The target is a bacterial DnaA N-terminal domain-containing protein.

Target sequence: MSSESSKGNNPVLWEKLLNELEDKLQLGLLDRLRRVAAYHFEGDILILEPGTDQDREYFKGKAINQTLRLFAEKVAKVEKVRID

Starting binder sequence: HNALEELQAEIEKVKAEIEELKETIVEYAQEAKDFPVEMGKKLKELRKTGSGEEVRELIQSIRDQMIIFAQVSNFLKEALVEHKERLAELLAQ

Structure prediction before any mutation:
């Protein structure tokens, strides 16, 4: 099996999150989440390592961060998203 | 047993999210209003020195970002409505 799907610890849940973002037309988040260096679901926290410094700043924007958190809460039952 | 405490905690959580959403919506709307003004300045300067392809690429990126502003703003407004409805449900219990 290819290791490319191993950017993080739960590919099924990750894909579910991406599908929900696509269904809700969150294209800015979708594109940048697809290119993260890594993600990790740890307890109540989703941890992201962005693909670029520009993506890091995008995720940290108040509106974008809140949108991402709300999707992650809905789909993955986390309470917080941490941008590394 | 602790059902009342759980209900009260959920009420406070939803209230806090509502207030955060209200603030974010206002702030993001201001960002969306400021963006085309700032991009207009960049476009004017680029037309003086840039290639036609560079100008077209900037125009396309501006259009793409305006779509993103609309998508995020619409989501946040819908989320606000949903949280207000959730709060009403919790208070009716």
């Amino acid at each position: 099996m290819s290791s490319e799907s191993s950017k993080g610890n739960n590919p099924v849940l990750w894909e579910k999150l991406l599908n929900e973002l696509e269904d809700k037309l969150q294209l800015g988040l979708l594109d940048r989440l697809r290119r993260v260096a890594a993600y990790h679901f740890e307890g109540d926290i989703l941890i992201l390592e962005p693909g670029t410094d520009q993506d890091r700043e995008y995720f940290k924007g108040k509106a974008i961060n809140q949108t991402l958190r709300l999707f992650a809460e809905k789909v993955a039952k986390v309470e917080k998203v941490r941008i590394d | 047993h602790n059902a009342l405490e759980e209900l009260q905690a959920e009420i406070e959580k939803v209230k806090a999210e509502i207030e955060e959403l209200k603030e974010t919506i206002v702030e993001y709307a201001q960002e969306a209003k400021d963006f085309p003004v700032e991009m207009g300045k960049k476009l004017k300067e680029l037309r003086k020195t840039g290639s036609g392809e560079e100008v077209r690429e900037l125009i396309q990126s501006i259009r793409d970002q305006m779509i993103i502003f609309a998508q995020v703003s619409n989501f946040l407004k819908e989320a606000l409505v949903e949280h207000k409805e959730r709060l009403a449900e919790l208070l009716a219990q």

All structures and binding outcomes here are computed predictions, not measurements.

## Trial 1: L21→M + Q71→Y

In the starting binder, L21 on helix 1 rests against target Q66, and Q71 on helix 2 makes a backbone hydrogen bond with target Q26. Mutating them to methionine and tyrosine is predicted to be very damaging. The variant cannot be placed reliably on the target, so no contacts explain the loss, and the starting design remains the running best.

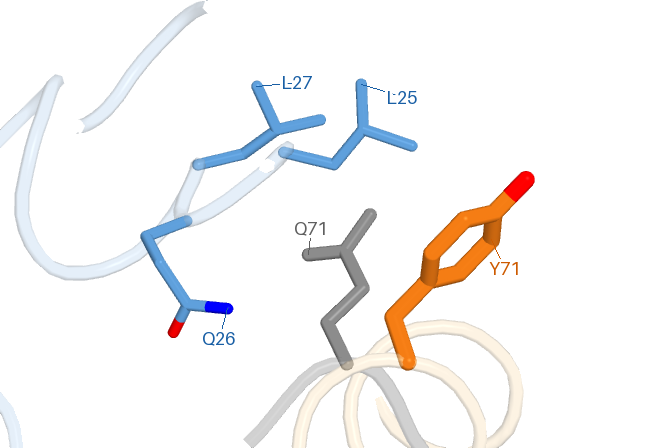
Q71→Y overlaid on the earlier design's pose, with the old side chain gray, the new one orange and target L25, Q26 and L27 blue. Here and below, any dashes link polar atoms that lie close in one sampled model; only those that persist from model to model count as bonds in the text.

## Trial 2: E20→Q + F75→M

Binder E20 touches target Q66 and forms a salt bridge with R69, while binder F75 lies against target Q26, T67, L70 and F71. The calculation strongly disfavors this pair of mutations and finds no dependable binding arrangement. Losing the charge, the aromatic ring or both could be responsible.

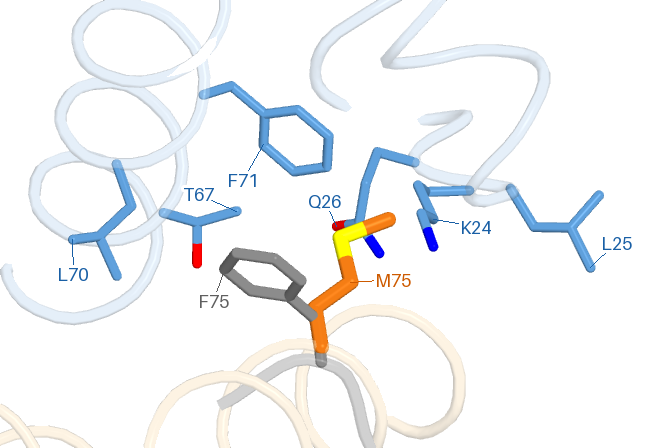
F75→M overlaid on the earlier pose, near target Q26, T67, L70 and F71.

## Trial 3: E20→Y + L21→T

Both original residues contact target Q66, and E20 also pairs with target R69. The mutations are predicted to be tolerated, with no clear gain, and are not kept. Y20 lies against target K62 and Q66, T21 hydrogen-bonds to that same glutamine, and binder L76 reaches target A63 and Q66. These contacts may offset the lost salt bridge.

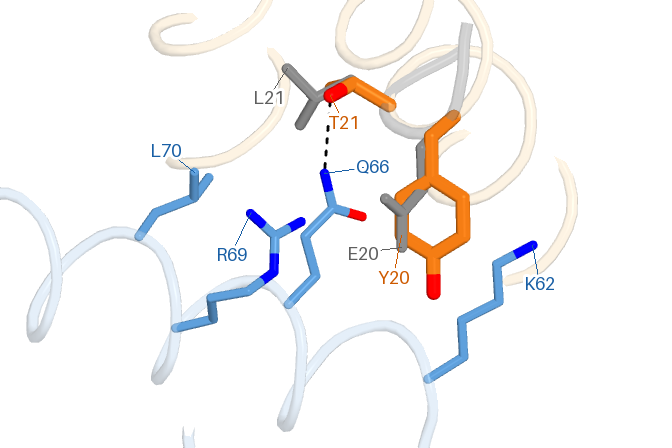
E20→Y + L21→T beside target K62, Q66, R69 and L70.

## Trial 4: E23→D + Y28→Q

Further along helix 1, E23 forms a salt bridge with target K62, and Y28 covers target A63. The variant comes out far behind in the prediction. The shorter D23 hardly reaches the lysine, and although Q28 still meets target A63, binder V72 loses target I64. Weaker charge pairing and poorer nonpolar packing may both contribute.

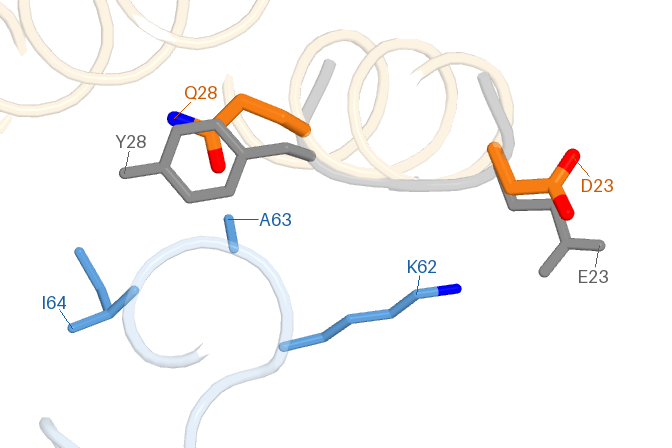
E23→D + Y28→Q with target K62, A63 and I64.

## Trial 5: E17→D + L21→M

Binder E17 hydrogen-bonds to target Q66, pairs with R69 and touches L70, but sits near the target's similarly charged E73. Binder L21 leans on target Q66. Together the mutations are predicted to destabilize the complex.

D17 keeps both the salt bridge and the unfavorable acidic neighbor, while M21 only grazes target Q66 and L70. Looser contact here seems to outweigh a new salt bridge from binder K13 to target E73 and new packing of binder V72 and L76 against target A63.

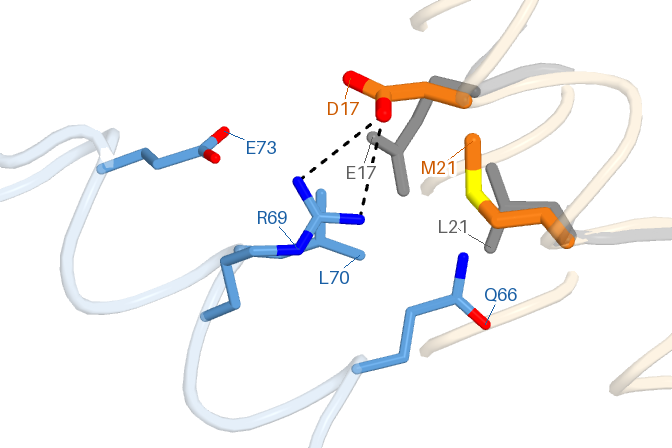
E17→D + L21→M facing target Q66, R69, L70 and E73.

## Trial 6: E17→D + I68→D

Binder E17, which engages target Q66, R69 and L70, is shortened again. It is mutated alongside I68, a helix 2 residue that scarcely reaches target G28 and Y58. This variant comes out ahead in the prediction and becomes the running best, carrying both mutations forward.

D68 lies against target Y58 and hydrogen-bonds to it, as suits a carboxylate near a tyrosine hydroxyl. D17 loses the glutamate's favorable contacts and stays near target E73, but binder K13 now pairs with that acid, and binder L76 meets target A63. The bond to Y58 is a plausible source of the gain, though neither mutation is tested alone.

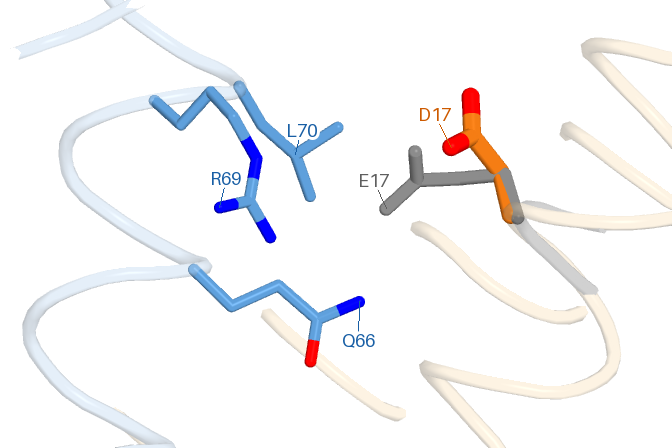
E17→D with target Q66, R69 and L70.

## Trial 7: D68→Y + F75→L

In the running best, D68 bonds to target Y58, and F75 sits against target T67, L70 and F71. Replacing both is strongly disfavored by the calculation. No trustworthy pose emerges, but tyrosine may be too bulky for the aspartate's site, and leucine may cover less surface than phenylalanine.

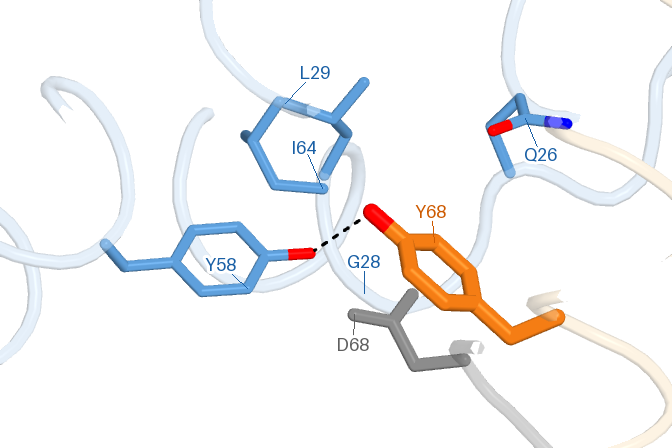
D68→Y among target Q26, G28, L29, Y58 and I64.

## Trial 8: L21→W + A79→R

Binder L21 contacts target Q66, while A79 on helix 2 just brushes target L70. Enlarging both is predicted to destabilize the complex severely. The binder's placement becomes uncertain, so crowding against the target helix is only a possible explanation.

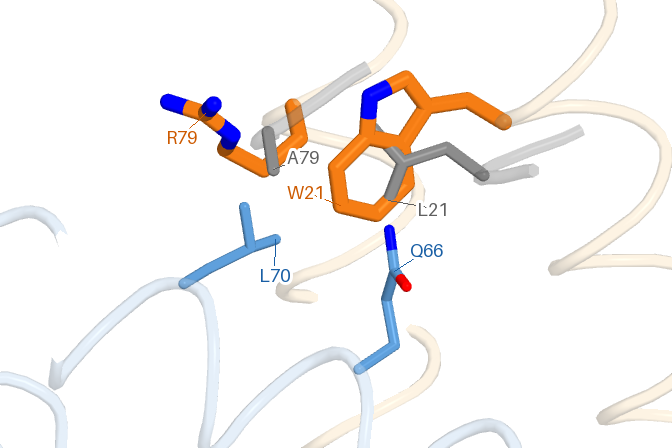
L21→W + A79→R near target Q66 and L70.

## Trial 9: K13→I + L76→F

Binder K13 supplies the salt bridge to target E73, and binder L76 rests on target A63. The prediction puts this variant far behind, with no well-defined complex. Isoleucine cannot pair with an acid, and phenylalanine may not fit where leucine does, but the two effects cannot be separated.

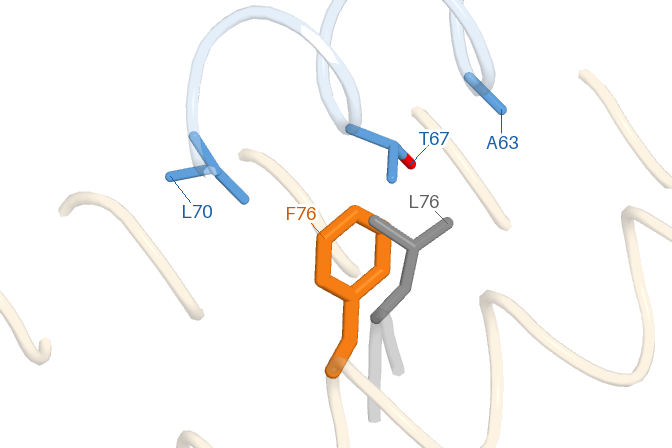
L76→F beside target A63, T67 and L70.

## Trial 10: L21→M + T24→N

Binder L21 touches target Q66. One helical turn away, T24 hydrogen-bonds to the same glutamine and lies against target K62 and A63. The mutations are predicted to be advantageous, and both enter the running best.

N24 keeps the threonine's contacts and adds a hydrogen bond to the backbone of target K62, probably because its amide reaches further than a threonine hydroxyl. M21 shifts onto target L70, a suitably nonpolar partner. Binder D17 also gains a backbone hydrogen bond with target Q66. Together these changes appear to outweigh the lost salt bridge between binder E23 and target K62.

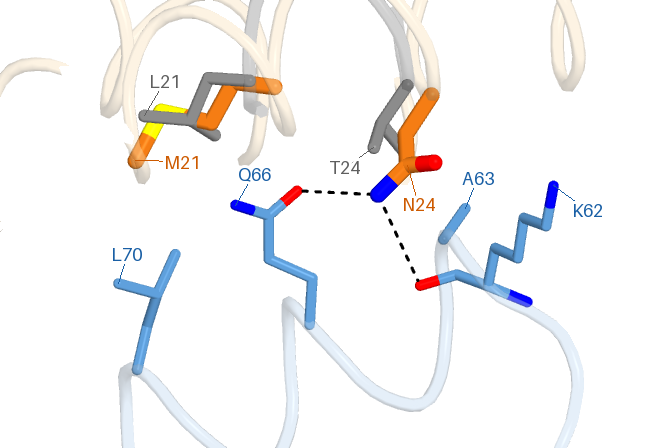
L21→M + T24→N with target K62, A63, Q66 and L70.

## Trial 11: D68→Q + V72→M

On helix 2, D68 hydrogen-bonds to target Y58, and V72 touches target I64. The calculation disfavors the new pair. M72 spreads across target L29, A63, I64 and T67, and binder D17 gains a salt bridge with target R69. However, Q68 leaves target Y58 for G28, and binder F75 loses target Q26. Broader packing apparently does not make up for the interactions given up.

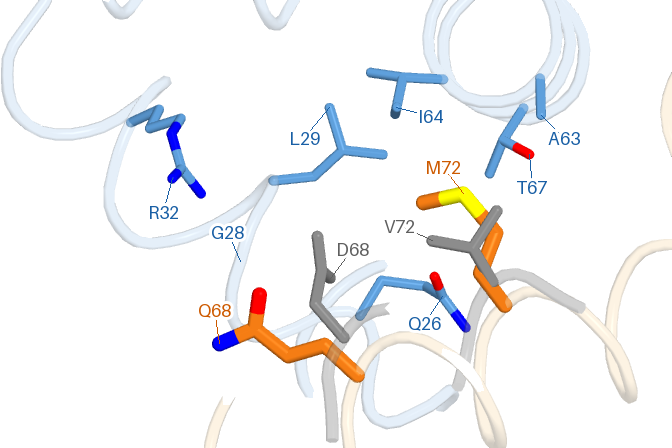
D68→Q + V72→M near target G28, L29, A63, I64 and T67.

## Trial 12: E20→L + F75→H

Binder E20 meets target Q66 and R69, while binder F75 spans target Q26, T67, L70 and F71. These mutations are predicted to be highly damaging.

L20 still touches target Q66 but cannot form a salt bridge, and H75 retains only target T67 and F71. Binder M21 also loses target L70, and binder D17 its bond with target Q66, although binder Q71 gains one to the backbone of target L25. Uncovering L70 and removing a charge pair are likely costs.

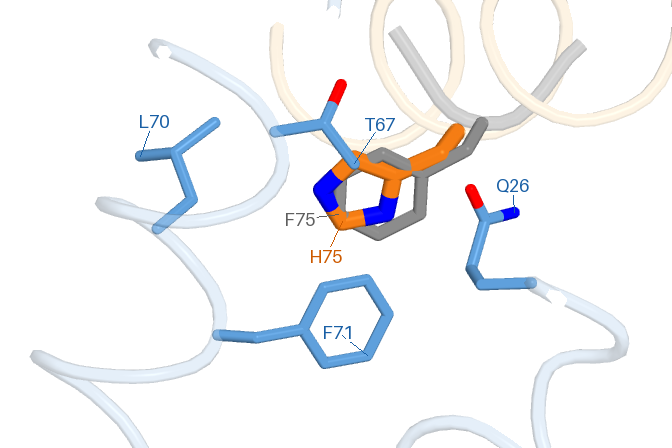
F75→H with target Q26, T67, L70 and F71.

## Trial 13: M21→N + N24→F

Binder M21 covers target L70, while binder N24 touches target A63 and hydrogen-bonds to Q66 and the K62 backbone. With their polar and nonpolar characters exchanged, the design falls far behind in the prediction. N21 bonds to target Q66, but no longer covers L70. F24 lies against target K62 and Q66, yet its ring cannot replace the amide's hydrogen bonds. Binder D17 and E20 also lose contacts with target Q66, which may add to the penalty.

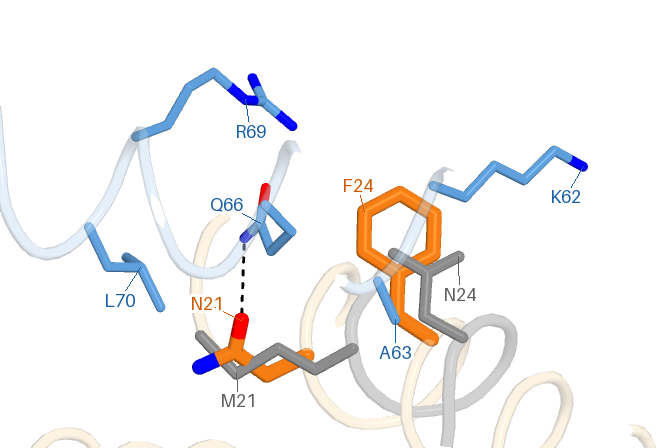
M21→N + N24→F beside target K62, A63, Q66, R69 and L70.

## Trial 14: E19→A + M21→L

Binder E19 has no lasting contact with the target, and M21, which touches target L70, reverts to leucine. The prediction is essentially unchanged, so the running best stays. L21 returns to target Q66, and binder D17 and E23 pair with target R69 and K62, respectively. Against that, binder K13 approaches the positive target R69, and binder L76 leaves target A63. Since leucine seems to serve about as well as methionine, N24 may account for more of the gain in trial 10.

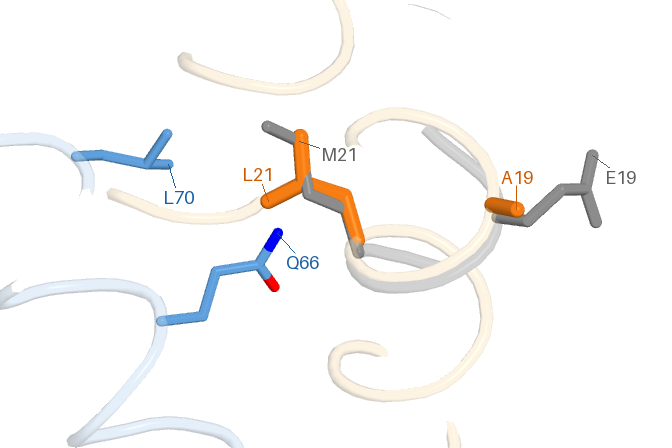
E19→A + M21→L with target Q66 and L70.

## Trial 15: D68→L + A79→V

Binder D68 bonds to target Y58, and binder A79 makes only glancing contact with target L70. Making both more hydrophobic is heavily disfavored by the calculation, which yields no reliable pose. Loss of the hydrogen bond or a poor fit for the branched valine could explain this.

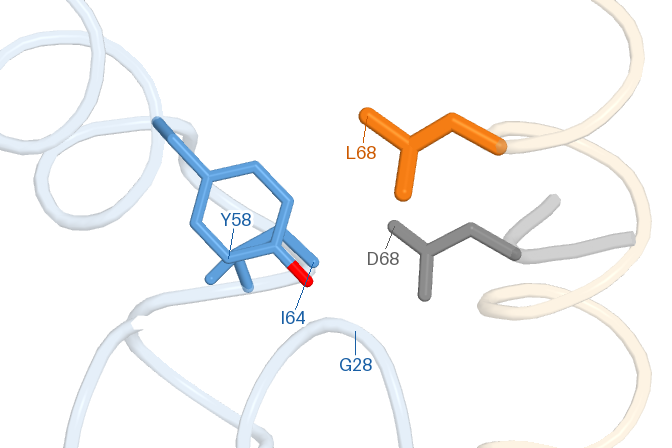
D68→L near target G28, Y58 and I64.

## Trial 16: Q71→I + F75→E

Binder Q71 touches target L25 and makes a backbone hydrogen bond with Q26 in the same loop. Binder F75 covers target Q26, T67, L70 and F71. The mutations are predicted to destabilize the complex greatly. Their contacts cannot be assigned with confidence, but a carboxylate would probably be costly against this largely nonpolar patch.

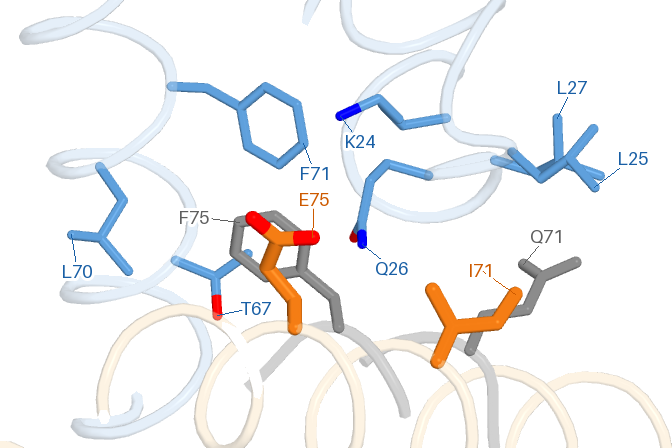
Q71→I + F75→E near target L25, Q26, T67, L70 and F71.

## The final design and what the target favors

The best design overall comes from trial 10 and carries E17→D + L21→M + T24→N + I68→D. It comes out far ahead of the start in the prediction, with a confidently modeled interface.

Final binder sequence: HNALEELQAEIEKVKADIEEMKENIVEYAQEAKDFPVEMGKKLKELRKTGSGEEVRELIQSIRDQMIDFAQVSNFLKEALVEHKERLAELLAQ

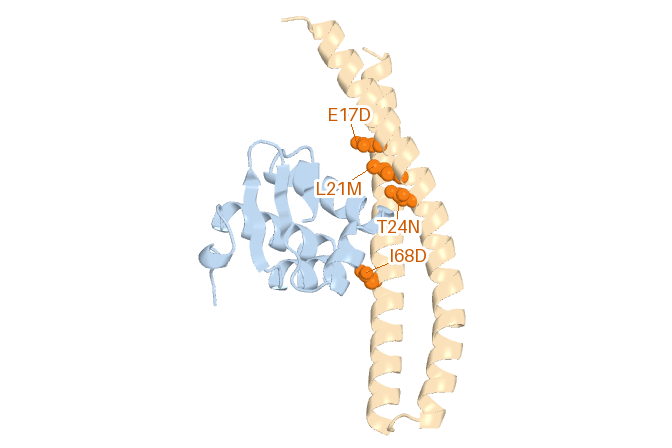
The whole final complex, with the target pale blue, the binder pale orange and side chains that differ from the start as orange spheres.

On binder helix 1, the predictions favor mostly polar side chains. Asparagine at 24 hydrogen-bonds to target Q66 and the K62 backbone, while binder K13, E20 and E27 complement the charges of target E73, R69 and K62, respectively. Position 21 accepts methionine or leucine alongside N24, and the salt bridge at 20 appears dispensable when other contacts compensate.

On helix 2, they favor aspartate at 68 for target Y58, glutamine at 71 beside target L25 and Q26, and phenylalanine at 75 over target T67, L70 and F71. Binder V72 and L76, with Y28 from helix 1, supply nonpolar packing around target A63 and I64.

The predictions argue against replacing binder F75 or D68, putting a nonpolar ring at 24, or adding bulk at 76 or 79. Each of these cautions rests on paired mutations, so the cost of any single change remains an inference.